The target is the TrpR-like protein YerC/YecD from the Terrabacteria group.

Target sequence: MYQSRFKDVSIDKLFEAILLLENEEECYRFFEDICTVSELKSLAQRLEVAKMLDQEKTYTDIATETGASTATISRVKKCLNYGADGYRLVLDKLQNINNRGVD

Starting minibinder sequence: SKYLNFFENFLEEDEEIVKKALKGEIDEDEQDEKFNEAFNKRYKELKKSLPKEKLKKIANEYVEFLVPLFVDFSIETFEKAGKEFLKKLLKIVQ

Folding the sequences together gives this model.
Amino acid sequence: MYQSRFKDVSIDKLFEAILLLENEEECYRFFEDICTVSELKSLAQRLEVAKMLDQEKTYTDIATETGASTATISRVKKCLNYGADGYRLVLDKLQNINNRGVD
Amino acid sequence: SKYLNFFENFLEEDEEIVKKALKGEIDEDEQDEKFNEAFNKRYKELKKSLPKEKLKKIANEYVEFLVPLFVDFSIETFEKAGKEFLKKLLKIVQ
Repeated sequence: MYQSRFKDVSIDKLFEAILLLENEEECYRFFEDICTVSELKSLAQRLEVAKMLDQEKTYTDIATETGASTATISRVKKCLNYGADGYRLVLDKLQNINNRGVD
Repeated sequence: SKYLNFFENFLEEDEEIVKKALKGEIDEDEQDEKFNEAFNKRYKELKKSLPKEKLKKIANEYVEFLVPLFVDFSIETFEKAGKEFLKKLLKIVQ
């Protein structure tokens, strides 16, 4: 089992709630209530930065396309290379979904 | 050279951000905002005298400088990463 440095009962309950979400509409409803627009956009930005880093895009291209700061790009790169493999896990799953739609 | 002093002053601002963060005076969001603000000021000044190709290389090197600092946040890491950053910047501007 993965041992998170953030392990906490309230965080566990948050993840239990997230795991009950079944579709995009439910995700929008829950995250609209729990996040500000800025917070949700920031999370989406980090995922896009991770995708582009994985595609070996330049940092200048990433900043232009996502609006991310150099600090944000560095932190996402740090997590990709030295983190909990959470970006890798999700990016691999997203890639598998896309590949199933292609011969 | 005049670029050496410019880049050393650049790192002095970043060092102050690191010191405040290690003292607990600013959180991660504040430290990232301050790094970005400091970088953007320097980038704007360099834009006045350097072509876009060199500016792109400088931006890439700054991102690479921050990565090891975010892995092991300490004055020791800042000094090591900063020395490598200065070497690469001086090569870019020569």

All structures and outcomes here come from comparing computed predictions, and none has been measured.

The first variant is K2R+R42F+A59G, and the prediction is far worse binding. In the starting binder, K2 on helix 1 and R42 on helix 2 make no steady contact with the target, while A59 on helix 3 only grazes target T60. The variant cannot be placed reliably on the target, a loss these sparse contacts do not explain. The starting design remains the parent sequence, the best so far and the one that receives the next substitutions.

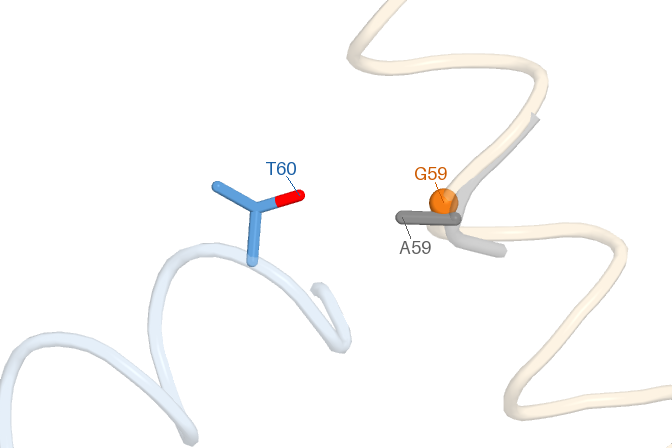
A59G laid onto the parent's pose near target T60, with the old side chain in gray, the new one in orange and target residues in blue. Dashes in these pictures mark polar contacts in a single prediction; a bond that most other predictions lack is treated as absent in the text.

With D32E, the binder is expected to bind less strongly. Binder D32, on helix 2, rests against target A71 and R75 and forms a salt bridge with the arginine. Glutamate keeps the charge but adds a methylene group, and no dependable binding arrangement emerges. This suggests that reach matters here as well as charge. D32 stays.

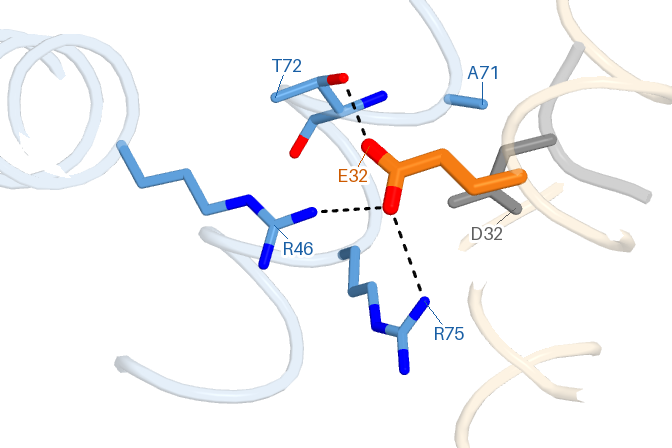
D32E with target R46, A71, T72 and R75.

For N36D+A59G+E64D, predicted affinity goes up. On binder helix 2, D36 keeps the asparagine's contact with target S69 and adds a hydrogen bond to the backbone of target T70. That threonine begins a target helix, where free backbone NH groups make good partners for aspartate. On binder helix 3, G59 only brushes target Y59, while the shorter D64 keeps the salt bridge to target K77 but gives up the glutamate's packing and hydrogen bond with that tyrosine.

Nearby contacts shift too: binder F39 gains target Y59, binder V63 trades target T70 for I73, and binder Q31 loses its hydrogen bond to target R75. No single substitution can take the credit, and all three enter the parent sequence.

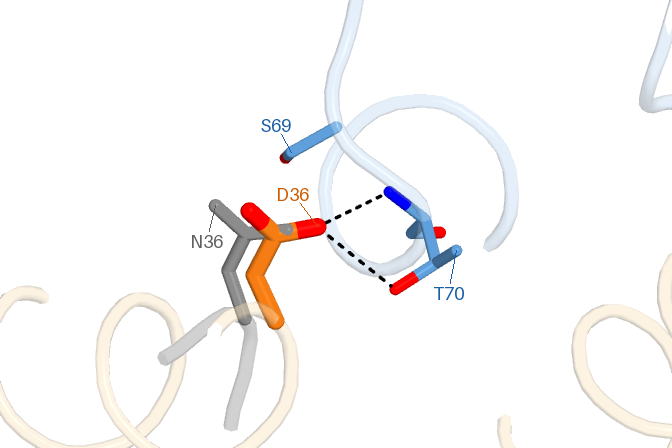
N36D with target S69 and T70.

With V67E applied, modelled binding is greatly reduced. Binder V67, on helix 3, nestles among target S74, K77, K78 and Y82. Two lysines might seem to invite an acid, yet the variant has no convincing fit. The valine probably uses the nonpolar parts of these side chains, where a carboxylate would be costly to bury. V67 is retained.

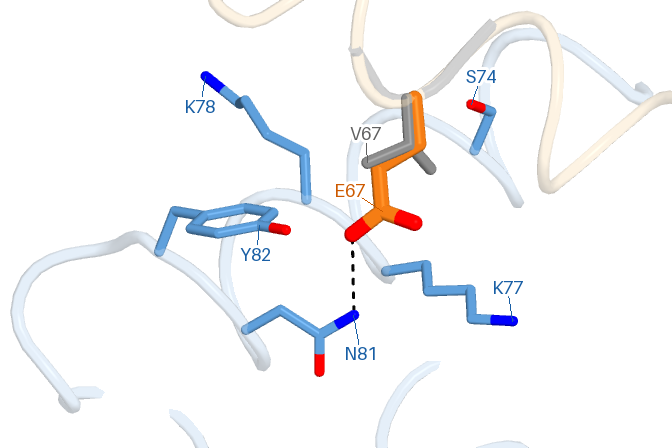
V67E with target S74, K77, K78, N81 and Y82.

For V63L+F70N, the computed verdict is far worse. On helix 3 of the parent, V63 touches target Y59, I73 and S74, with a backbone hydrogen bond to the serine, and F70 lies across target A71, S74, R75 and K78. The variant yields no reliable complex and is dropped. Replacing a broad ring with a small polar amide is a plausible cause, though it is not tested alone.

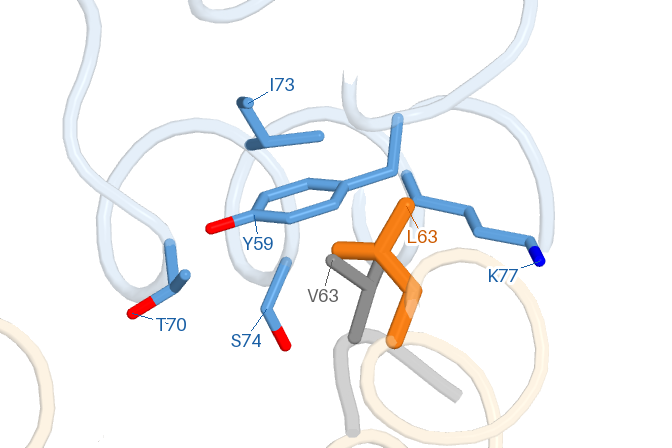
V63L with target Y59, T70, I73, S74 and K77.

If the binder carries E28W+D32G+G59L, it is predicted to bind much less strongly. Binder E28 and D32, both on helix 2, form salt bridges with target R75, whereas binder G59 hardly reaches the target. Both acids disappear, and glycine may also loosen the helix. Either could explain why the variant finds no clear placement, but the leucine's effect cannot be separated out. The parent sequence stands.

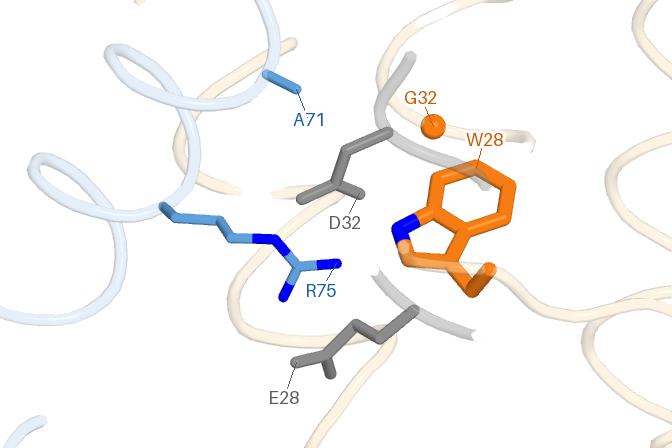
D32G and E28W laid onto the parent's pose, with target A71 and R75.

V67W+F70Y sends predicted affinity sharply down. Binder V67 and F70 sit about a turn apart and share target S74 and K78 as partners. Tryptophan adds considerable bulk, and tyrosine adds a hydroxyl that needs water or another hydrogen-bonding partner. No trustworthy complex results, perhaps because this closely packed patch lacks room. Neither substitution is kept.

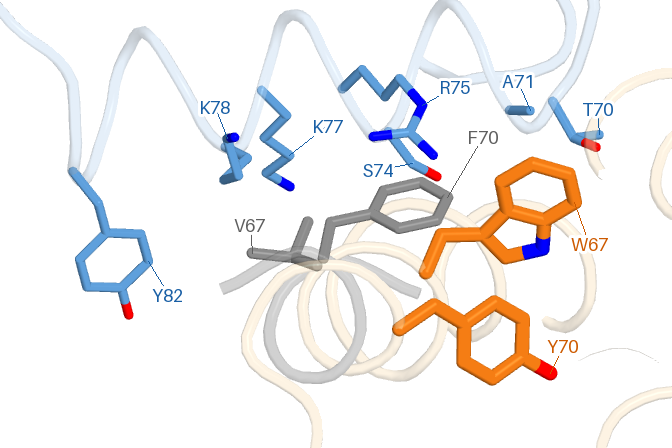
V67W and F70Y laid onto the parent's pose, with target residues including S74, R75, K77, K78 and Y82.

With G59F in place, predicted binding is enhanced. Where the glycine on helix 3 only brushed target Y59, phenylalanine packs against target Y59, T60, A63, T70 and I73. The ring appears to fill an unused, largely nonpolar space between target helices. Binder D36 also adjusts, gaining hydrogen bonds to target S69 and the backbone of A71 while losing the one to the backbone of T70. F59 joins the parent sequence.

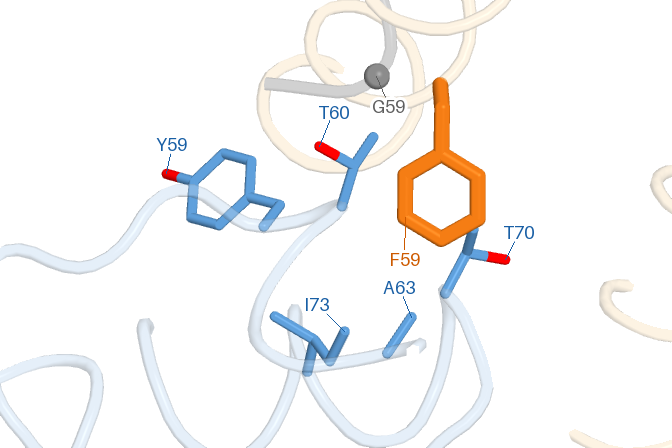
G59F with target Y59, T60, A63, T70 and I73.

The prediction for Q31D+D36W+V67H is far worse binding. Binder Q31, on helix 2, only skims target R75, but binder D36 hydrogen-bonds with target S69, T70 and A71, and binder V67 lies against target S74, K77 and K78. Tryptophan cannot accept hydrogen bonds as aspartate does, and histidine is larger and more polar than valine. Either change might account for the lack of a credible fit, and the variant is set aside.

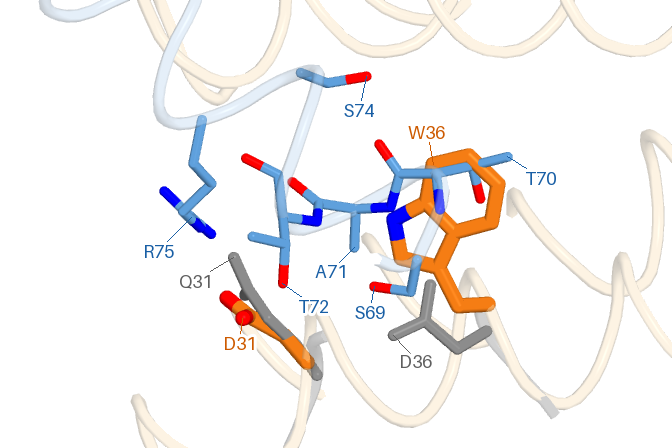
D36W and Q31D laid onto the parent's pose, with target residues including S69, T70, A71 and R75.

Given E28R+Y62K+L66A, the binder is expected to bind about as strongly as its parent. Binder R28 still rests against target R75, although this brings like charges together. On helix 3, K62 keeps the tyrosine's contact with target T70, while A66 scarcely reaches target S74, which the leucine packed against. Elsewhere, binder D64 gains a salt bridge to target K77 and binder D36 loses a hydrogen bond to target T70. The three positions seem tolerant, although opposing effects could cancel. The parent is unchanged.

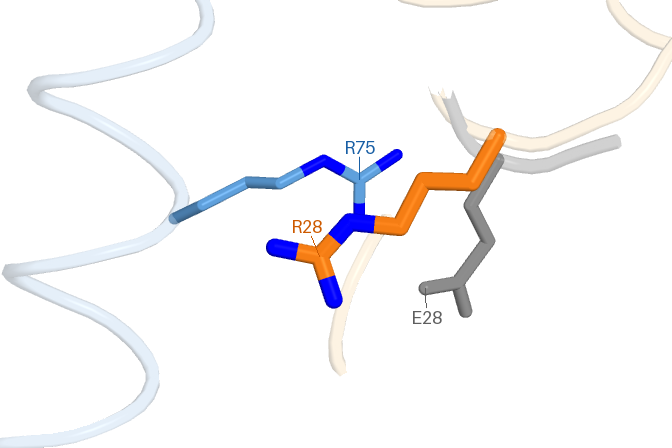
E28R with target R75.

Under D64W, computed affinity falls steeply. In the parent, D64 on helix 3 touches and hydrogen-bonds to target Y59, and in related designs it pairs with target K77. Tryptophan leaves the binder without a dependable placement, which suggests that this site suits an acid better than a bulky neutral ring. D64 stays.

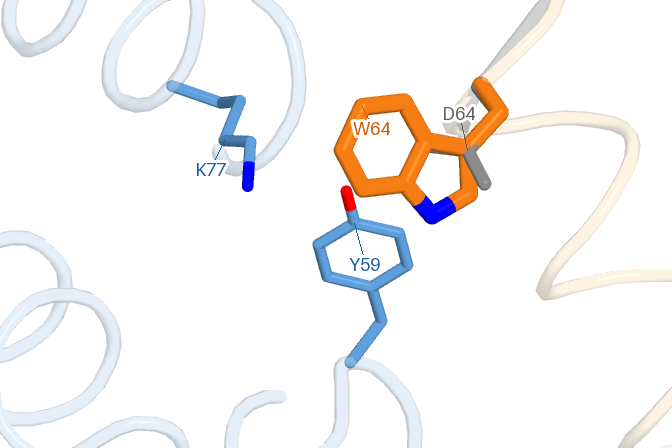
D64W laid onto the parent's pose, with target Y59 and K77.

With E8L applied, modelled binding is roughly maintained. Position 8 lies on binder helix 1, and neither glutamate nor leucine makes steady contact with the target, so little effect is unsurprising. The substitution is not carried forward.

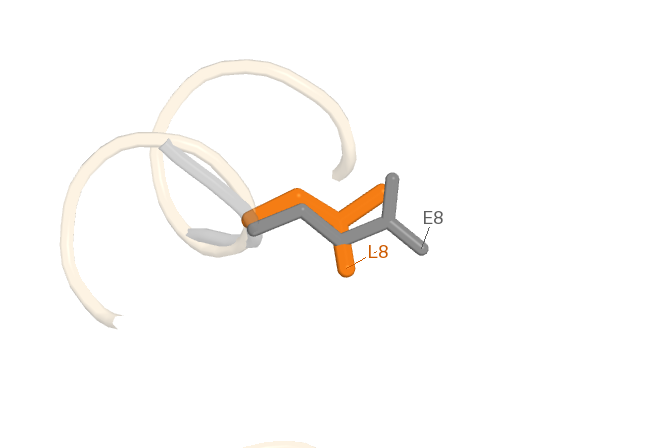
E8L, with no target residue close enough to be drawn.

For Y62H+V63A+D64E, the computed verdict is far worse. All three sites lie on binder helix 3, where Y62 touches target T70, V63 fits against target Y59, T70 and S74, and D64 hydrogen-bonds to target Y59. The variant settles into no convincing complex and is discarded. The starting design accommodates glutamate at 64, and another variant tolerates lysine at 62, so suspicion falls on the packing lost when valine shrinks to alanine. That substitution is not tested alone, however.

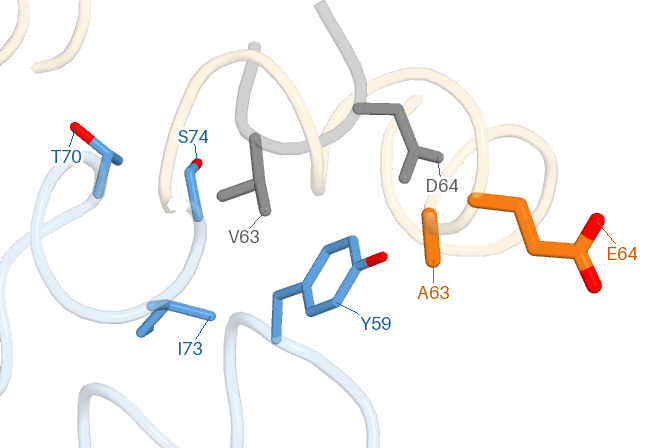
V63A and D64E laid onto the parent's pose, with target Y59, T70, I73 and S74.

If the binder receives D14L+K44A, it is predicted to bind more strongly. Binder positions 14, on helix 1, and 44, on helix 2, have no steady target contact before or after, and the only notable interface change is that binder F59 loses touch with target I73. The contacts do not explain the gain. Leucine and alanine both favor helices, so a steadier binder fold is one possibility. Both enter the parent sequence.

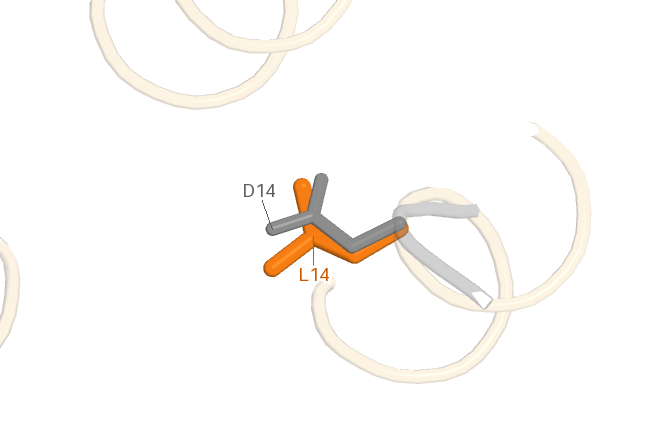
D14L, with no target residue close enough to be drawn.

With F59G, predicted affinity goes down. The binder's ring had packed against target Y59, T60, A63 and T70, and glycine retains only a glancing contact with the tyrosine. Binder D64 also loses its hydrogen bond to target Y59. New contacts, including binder V63 with target I73 and binder V67 with target Y82, apparently fail to compensate. This reversal supports the idea that filling the space matters, and F59 stays.

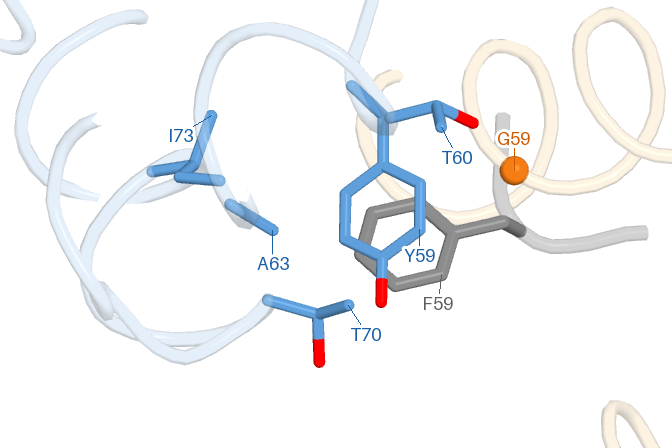
F59G with target Y59, T60, A63, T70 and I73.

With E28D+D32I+D36F applied, modelled binding is greatly reduced. On the parent's helix 2, E28 and D32 form salt bridges with target R75, while D36 hydrogen-bonds to target S69, T70 and the backbone of A71. The variant shortens one acid and replaces the other two with nonpolar groups, and it cannot be positioned with any certainty. Leaving these polar target groups without partners is a likely cause. All three of the parent's acids are kept.

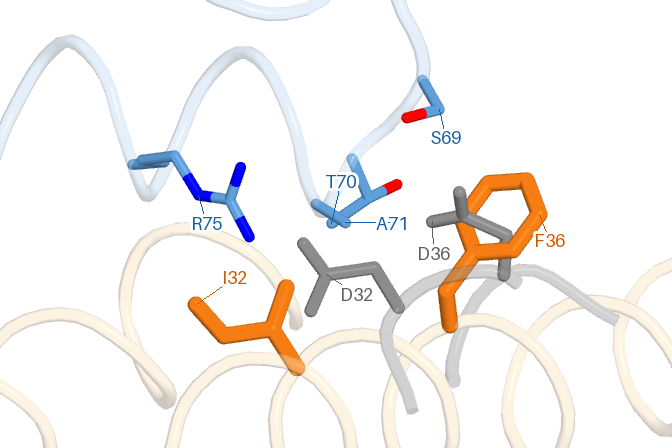
D36F and D32I with target S69, T70, A71 and R75.

The prediction for V63L+F70V is worse binding. Binder L63 keeps the valine's packing partners and adds target I73, but loses the backbone hydrogen bond to target S74. Binder V70 still touches target S74 and K78 and gains a backbone hydrogen bond to the lysine, yet it no longer reaches target R75. Binder N60 and D64 also lose interactions with target Y59. Adding bulk at one site and removing it at the other may seat helix 3 less well, though the two effects cannot be separated. Neither substitution is kept.

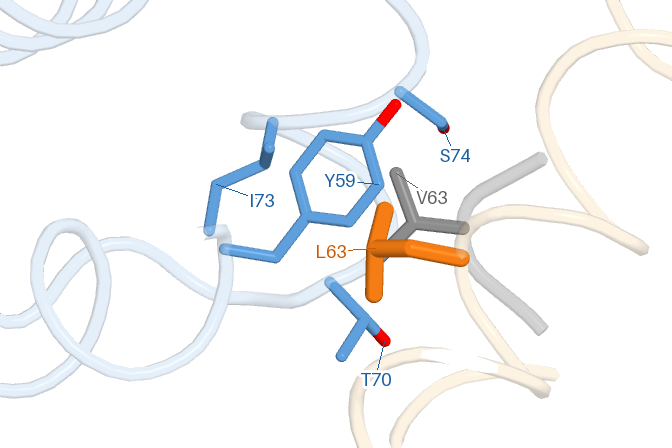
V63L with target Y59, T70, I73 and S74.

The best design overall is the starting binder with D14L+N36D+K44A+A59F+E64D. It is predicted to bind far better than the start, through a confidently modelled interface.

Final minibinder sequence: SKYLNFFENFLEELEEIVKKALKGEIDEDEQDEKFDEAFNKRYAELKKSLPKEKLKKIFNEYVDFLVPLFVDFSIETFEKAGKEFLKKLLKIVQ

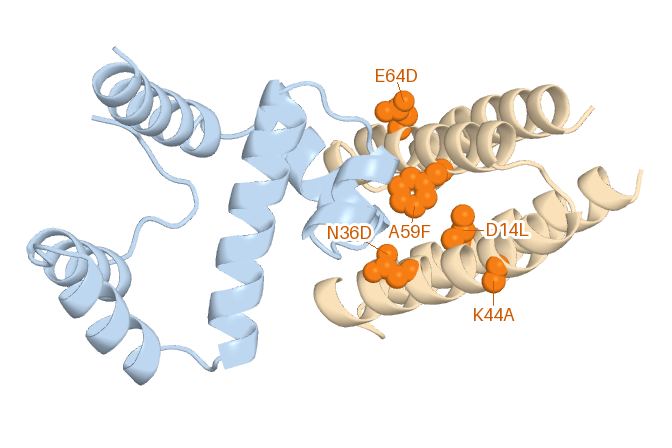
The whole final complex, with the target in pale blue, the binder in pale orange and the side chains that differ from the start as orange spheres.

The predictions favor a binder whose helix 3 presents a closely fitted nonpolar face. Phenylalanine at binder position 59, against target Y59, T60, A63 and T70, has the clearest support, since it outperforms glycine in both directions of the exchange. Valines at 63 and 67 and phenylalanine at 70 continue that face around target S74. The predictions also favor short acids alongside it: binder D32 for target R75, binder D36 for the start of the target helix at S69 to A71, and binder D64 near target Y59 and K77. Binder positions 8, 28, 62 and 66 appear more forgiving, and L14 with A44 helps as a pair without steady target contact.

The predictions argue against lengthening binder D32 to glutamate, emptying position 59, placing tryptophan at 64 or putting an acid at 67. Resizing V63, replacing F70 and placing rings at 36 or 67 also look best avoided, although that evidence comes only from combined substitutions.